Mutating a minibinder against TsaE

The target is the tRNA threonylcarbamoyladenosine biosynthesis protein TsaE from Betaproteobacteria.

Target sequence: MASIVESDRDFELFLPDETATLEFATDFARALSPPCAIALHGELGAGKTTFVRGILRALGVDGVIKSPTYALVESYDTDIGEIHHLDAYRIESEDDFEARGGHEYFDGASVQLVEWPERIESFMPFDLHVRFVFERDGRRVFVARKGT

Starting binder sequence: PPRFVRVSPRPGAEADDGDGENPDAPELVRILRLVLKRAAEEGRDVRVPRPTFEEFLRFYGPDAIRRLLLRATFEN

Predicted starting complex, target first:
């Protein structure tokens, strides 16, 4: 597992604090172009939601931004069109995802930012994978076009 | 052969306006350019597998790293 993830990575960097995570998110957002499905990997508290907030802020979204863990999806109109923030933590199967209308958000025209993508990646496609890992004094982020 | 490139700020380098964007580059490579540009400004390193680095140079040219005020060190 680890060797496959390492061989498929396209770049990595160290993020010493939340400001660095938000700056990385800003740079990411500036190059982002729909359609794009983005898998956000990492343990609870590793930086996924901060990264989502940074992207959405850079693209003109105001207000409270939280993971939609129970609702599955929170959608935003942004400077580059619709962005669907999904949290797949509670998804148990493809049938469960379908029953909750999840497939509709992967519409070939918008951006998906998906936390806990491991729950759906066996049946939903992703274009980019961003993985946050705890490190001493911060986080390391890995970006890849291929999955883990 | 080295599998990774550490891209880091170039010591003593004079300011440069950097490279222009290439809209024909893949999205991942365009993201990498912006990350590298900030890394130069912030004094941070970025680690890039060799194939991705070679792809970056293919779209932005062999001098792109130098123009961003960075240097490349090849690692295993």
């Amino acid at each position: 597992m680890a060797s496959i993830v390492e061989s498929d990575r396209d770049f990595e960097l160290f993020l010493p604090d939340e400001t660095a995570t938000l700056e990385f998110a800003t740079d990411f957002a500036r190059a982002l172009s729909p359609p794009c499905a983005i898998a956000l990997h990492g343990e609870l508290g590793a930086g996924k939601t901060t990264f989502v907030r940074g992207i959405l802020r850079a693209l003109g979204v105001d207000g409270v931004i939280k993971s939609p863990t129970y609702a599955l999806v929170e959608s935003y109109d942004t400077d580059i069109g619709e962005i669907h923030h999904l949290d797949a933590y509670r998804i148990e199967s493809e049938d469960d995802f379908e029953a909750r209308g999840g497939h509709e958000y992967f519409d070939g025209a918008s951006v998906q930012l998906v936390e806990w993508p491991e729950r759906i990646e066996s049946f939903m496609p992703f274009d980019l994978h961003v993985r946050f890992v705890f490190e001493r004094d911060g986080r390391r982020v890995f970006v890849a076009r291929k999955g883990t | 052969p080295p599998r990774f490139v550490r891209v880091s700020p170039r010591p003593g380098a004079e300011a440069d306006d950097g490279d222009g964007e290439n809209p024909d580059a893949p999205e991942l490579v365009r993201i990498l350019r912006l990350v590298l540009k900030r890394a130069a400004e912030e004094g941070r390193d970025v680690r890039v597998p060799r194939p991705t680095f070679e792809e970056f140079l293919r779209f932005y040219g062999p001098d792109a790293i130098r123009r961003l005020l960075l240097r490349a060190t090849f690692e295993n």

Every structure and effect described here is computed from a prediction of the interface, not measured.

Which direction does predicted binding move with R38→N + R44→Y in the starting binder? Sharply downward. Binder R38 and R44 originally form salt bridges with target D27 and E23, respectively. Removing both positive charges probably leaves this acidic patch unmatched, though the candidate cannot be placed reliably on the target. The starting design remains the incumbent, the best so far and the basis for the next candidate.

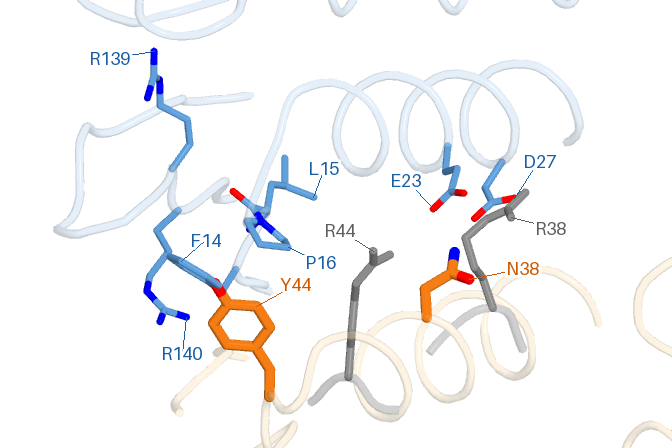
R38→N + R44→Y overlaid on the incumbent's pose, with old side chains gray, new ones orange and target residues, including E23 and D27, blue. Only one of the repeated predictions is pictured each time, with dashes for its possible hydrogen bonds; a bond that most other predictions lack is treated as absent in the text.

Does E27→R + I31→A help or hurt modelled binding? It hurts badly. Binder R27 hydrogen-bonds to the backbone of target S33 and P35, but alanine at binder position 31 reaches only target F28, where isoleucine also meets target A31. Further away, binder R44 loses its salt bridge, and binder R47 its backbone hydrogen bond to target E12. Either mutation could be responsible.

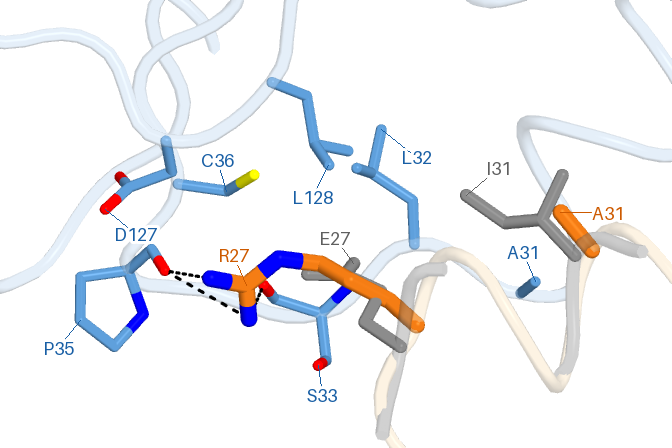
E27→R + I31→A beside target A31, S33, P35 and C36.

Is I31→S expected to enhance or reduce affinity? It is expected to reduce it greatly. The binder's isoleucine rests against target F28 and A31, which serine only grazes. Since this mutation comes alone, it suggests that the patch needs a sizeable nonpolar side chain to cover it.

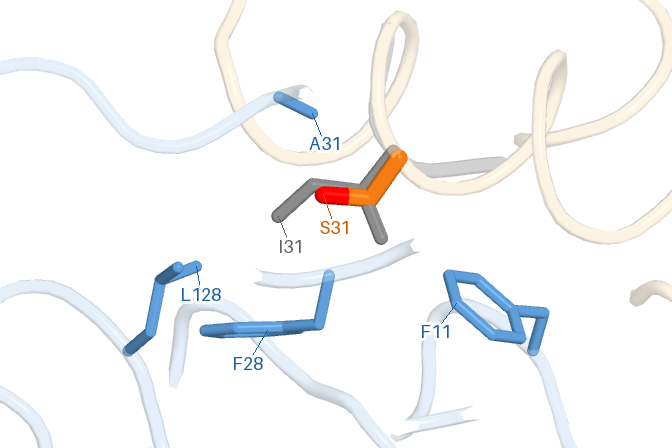
I31→S with target F11, F28, A31 and L128.

How does predicted affinity change with R38→L + V46→I? It falls steeply. Leucine cannot keep the salt bridge to target D27, and isoleucine adds bulk where binder V46 meets target F11. Lost charge pairing and crowding are both plausible, but the pose is too uncertain to tell.

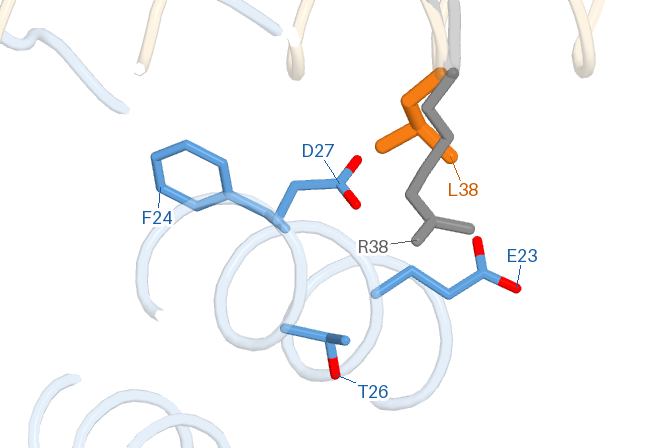
R38→L near target E23, F24, T26 and D27.

Which way does computed binding move with V29→K + R47→H? Far downward. Binder V29 only brushes target R145, whereas binder R47 holds target E12 through both a backbone hydrogen bond and a salt bridge. Histidine, shorter and mostly uncharged, is probably a poor partner for that glutamate, although no dependable pose emerges and the lysine may contribute.

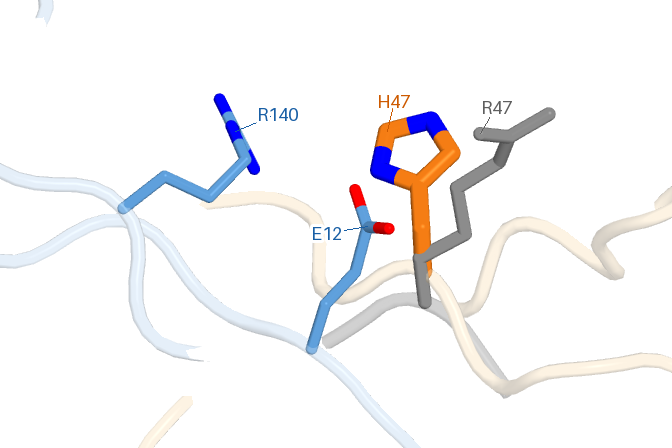
R47→H superimposed on the incumbent's pose, with target E12 and R140.

Does L32→F + R38→M help or hurt predicted binding? It hurts severely. Binder L32 lies against target F11, where a rigid ring may fit poorly, and methionine gives up the charge that binder R38 offers target D27. Both explanations are inferences, as the candidate finds no convincing placement.

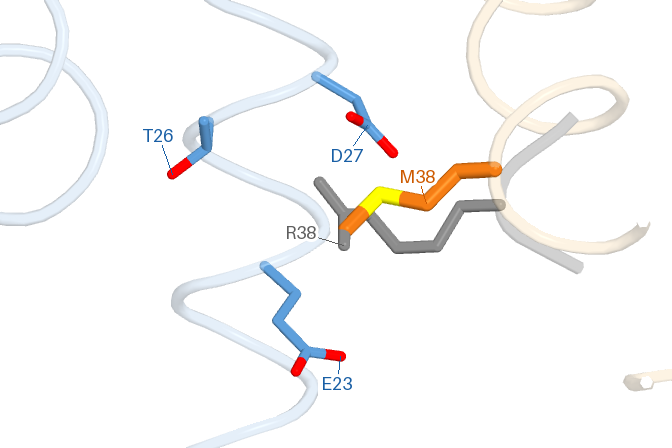
R38→M alongside target E23, T26 and D27.

Should R30→W + L32→W enhance or reduce affinity? A large reduction is expected. In the incumbent, binder R30 hydrogen-bonds to the backbone of target A31, and binder L32 touches target F11. Two tryptophans may be too bulky for the helix to settle there, but their contacts cannot be established.

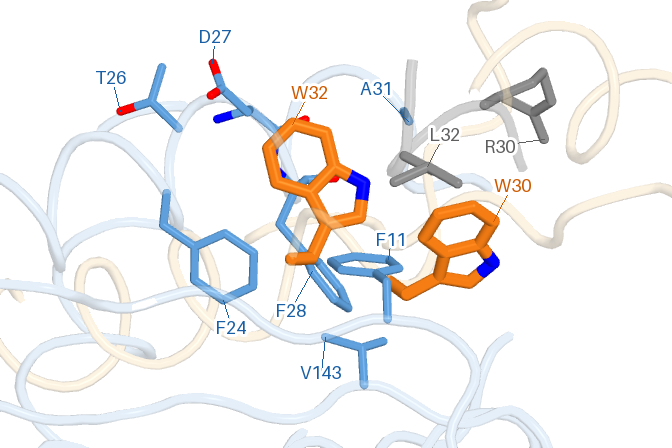
R30→W + L32→W mapped onto the incumbent's pose, near target F11, F24, F28 and A31.

What happens to predicted affinity with E27→D + R30→M? It holds about steady, so neither mutation is kept. Like glutamate, the binder's aspartate touches target L32 and bonds to the backbone of target S33. Methionine trades the hydrogen bond to target A31 for nonpolar contact with it, which may compensate. Contacts elsewhere show both gains and losses.

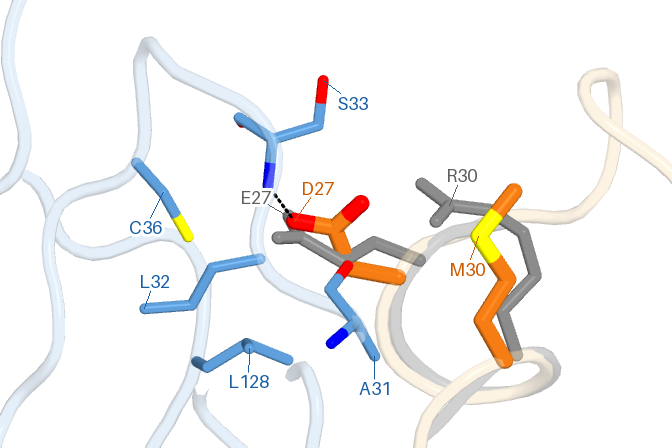
E27→D + R30→M next to target A31, L32 and S33.

Which direction does modelled binding move with V29→L? Upward, and this candidate becomes the incumbent. Binder V29 scarcely reaches target R145, and leucine makes no lasting target contact, so the contacts do not explain the gain. Leucine generally suits a helix better than valine and might steady the binder's first helix.

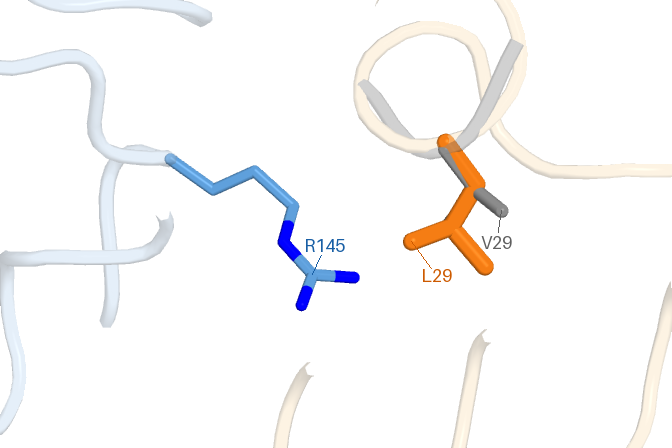
V29→L with target R145.

Does E27→M + R33→L help or hurt computed binding? Neither, and the incumbent stays. Methionine gives up the hydrogen bond to target S33 and instead lies along target L32, S33 and C36, perhaps an even exchange. Binder position 33 has no consistent target contact with either side chain.

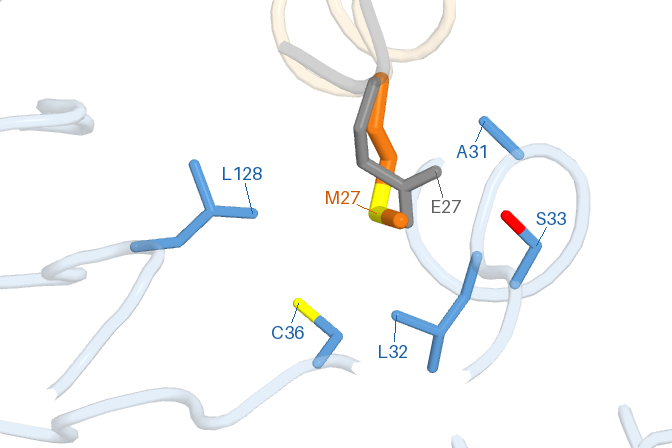
E27→M beside target L32, S33 and C36.

Is E27→M + E42→R expected to enhance or reduce affinity? It is expected to enhance it, and both mutations join V29→L in the incumbent. Methionine again lies along the target loop. Binder E42 sits near target E23, a like charge, and arginine turns that repulsion into a salt bridge. Given the previous flat result with methionine, the charge reversal is the likelier cause, though it is not tested alone.

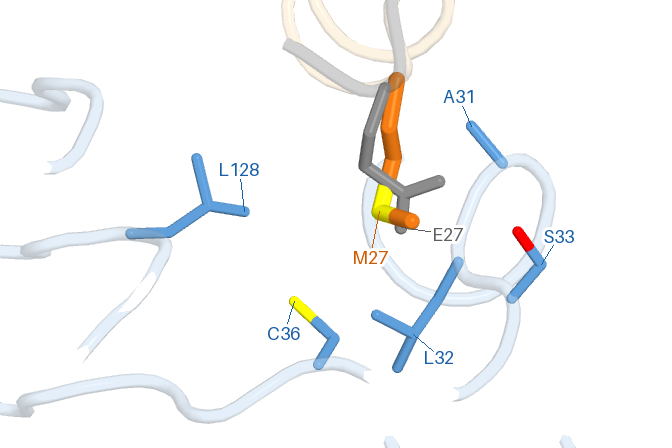
E27→M with target A31, L32, S33, C36 and L128.

How does predicted affinity respond to L34→R + R42→W? It falls. Arginine at binder position 34 keeps leucine's contacts with target D27 and R30 and adds target A31, while tryptophan hardly reaches target E23. The lost salt bridge is a likely cost, and placing a positive charge beside target R30 may be another.

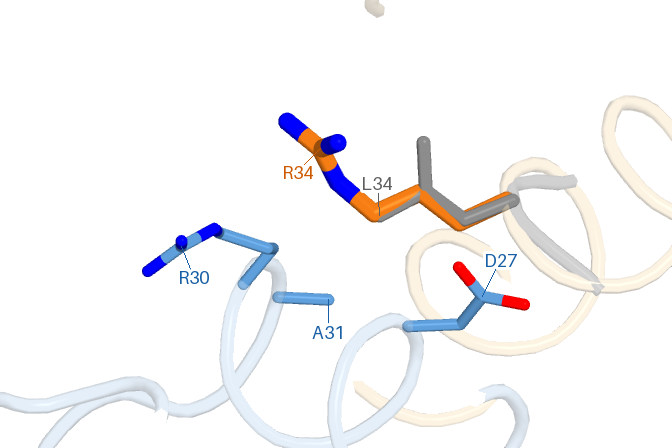
L34→R near target D27, R30 and A31.

Where does modelled binding go with R38→Y + R42→A? Downward. Tyrosine hydrogen-bonds to target D27 and to the backbone of target E23 and F24, while alanine loses touch with the target. Two salt bridges disappear, and neutral hydrogen bonds apparently cannot replace them on this acidic helix.

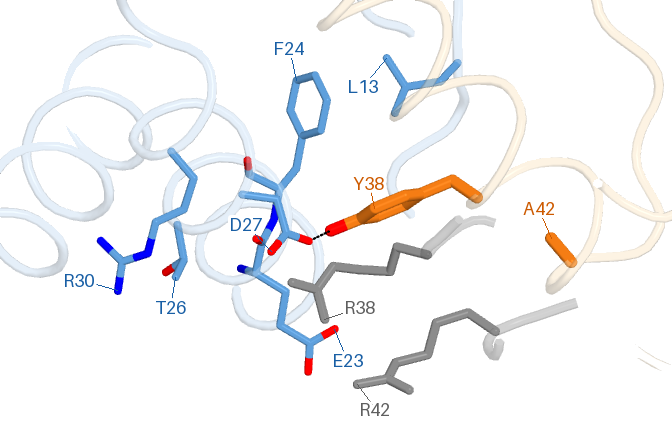
R38→Y + R42→A alongside target E23, F24 and D27.

Does R66→D help or hurt predicted binding? Neither, so it is left behind. Position 66, in the binder's third helix, has no stable target contact before or after, which probably explains why even a charge reversal matters so little.

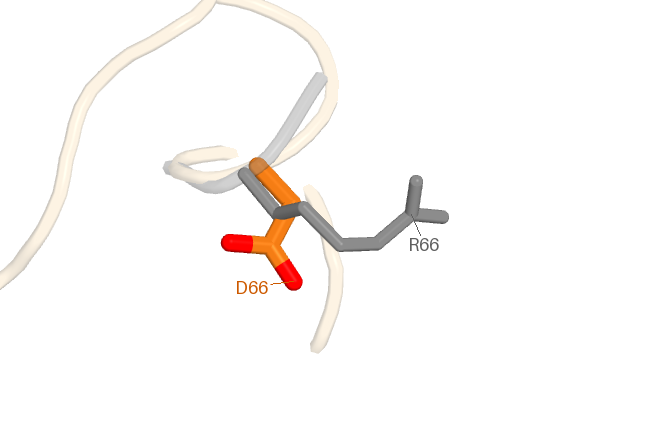
R66→D, with no target residue near enough to draw.

Should P49→A + L69→G enhance or reduce affinity? An enhancement is expected, and both mutations enter the incumbent. Binder P49 rests on target R9 and D10, but proline has no backbone NH to donate. Alanine has one and forms a backbone hydrogen bond with target D10, while binder V48 regains contact with target F11. Better strand pairing is a plausible reason, though the glycine, in a binder loop off the interface, may share the credit.

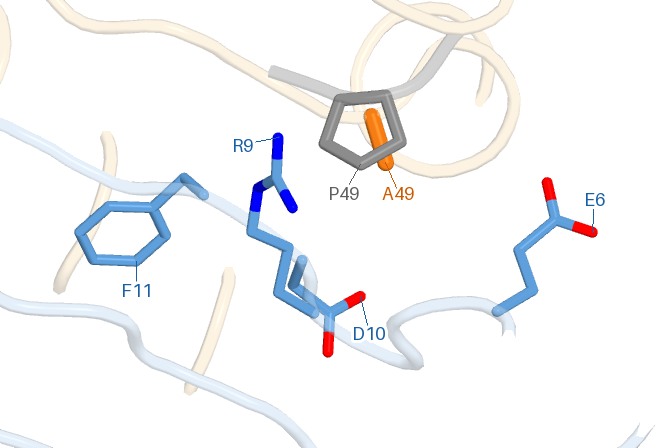
P49→A beside target R9, D10 and F11.

What does M27→H + T52→H do to predicted affinity? It lowers it. Binder H27 keeps methionine's contacts and adds hydrogen bonds to the backbone of target A31 and S33, but binder R30 loses its own bond to target A31. Binder H52 still touches target D10, without threonine's hydrogen bond. These losses may outweigh the gains, but the two mutations cannot be separated.

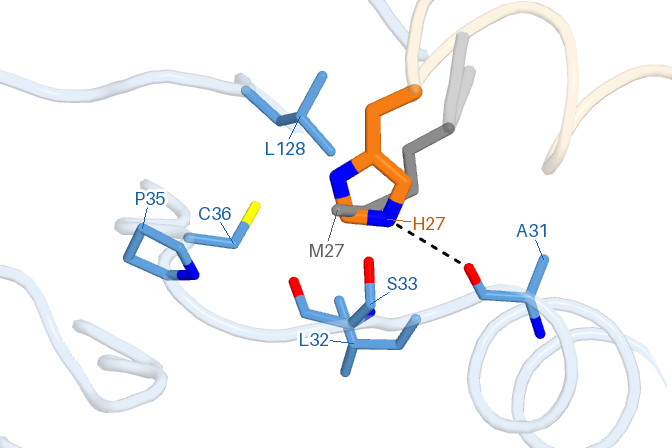
M27→H near target A31, L32, S33 and C36.

Which way does computed binding move with V7→I + R42→K? Nowhere much; it stays flat and the incumbent stands. Lysine preserves the salt bridge to target E23, suggesting that positive charge matters more here than arginine's shape. Binder position 7 stays off the interface.

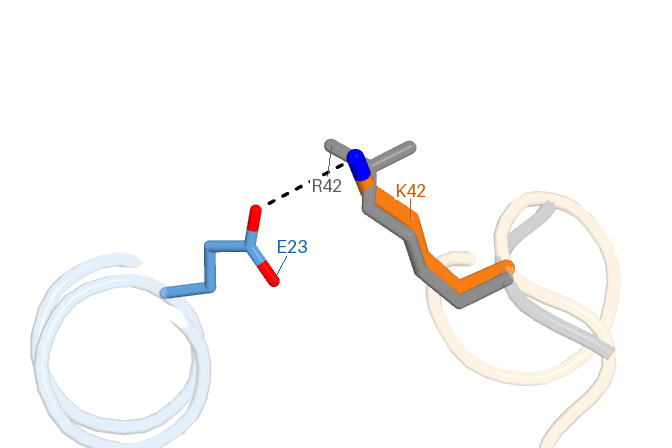
R42→K with target E23.

Does E14→N + E54→L help or hurt modelled binding? Neither, and the pair is not carried forward. Binder position 14, in a loop, and position 54, in the second helix, make no persistent target contact in either form, so their charges seem dispensable.

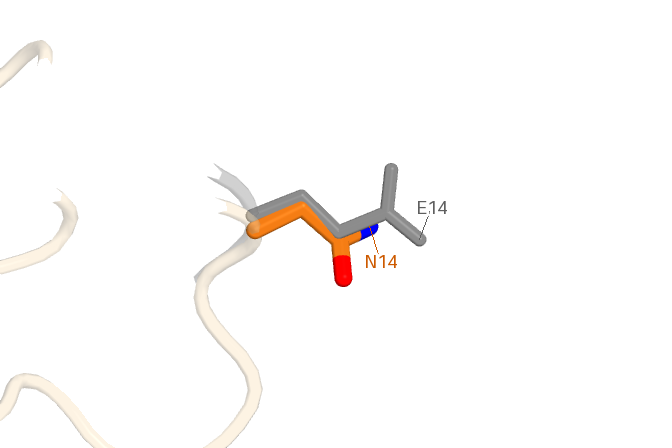
E14→N, with no target residue within drawing range.

The best design overall carries E27→M + V29→L + E42→R + P49→A + L69→G. It is predicted to bind far better than the start, through a confidently modelled interface.

Final binder sequence: PPRFVRVSPRPGAEADDGDGENPDAPMLLRILRLVLKRAAERGRDVRVARPTFEEFLRFYGPDAIRRLGLRATFEN

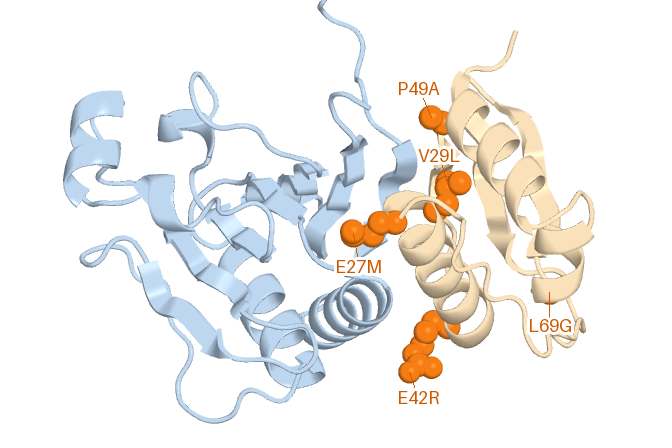
The final complex, with the target pale blue, the binder pale orange and side chains that differ from the start as orange spheres.

What does this target want from a binder? The predictions favor a helix with a nonpolar face, where binder L28, I31, L32 and V35 cover the patch around target F11, F24 and F28. Isoleucine at binder position 31 has the most direct support. Alongside, they favor positive side chains at binder positions 38, 42 and 44, facing target D27 and E23, with lysine apparently as good as arginine at 42.

They also favor a binder strand that pairs with the target's backbone, R47 with target E12 and A49 with target D10. Binder R47 adds a salt bridge to that glutamate, and binder T52 a hydrogen bond to that aspartate. Binder position 27 appears to accept an acid or methionine, and leucine is preferred to valine at 29 despite lacking steady contact.

What should be avoided? The predictions disfavor a small side chain at binder position 31 and, less certainly because the mutations come in pairs, loss of positive charge at 38, 42, 44 or 47, aromatic rings at 32, and proline at 49.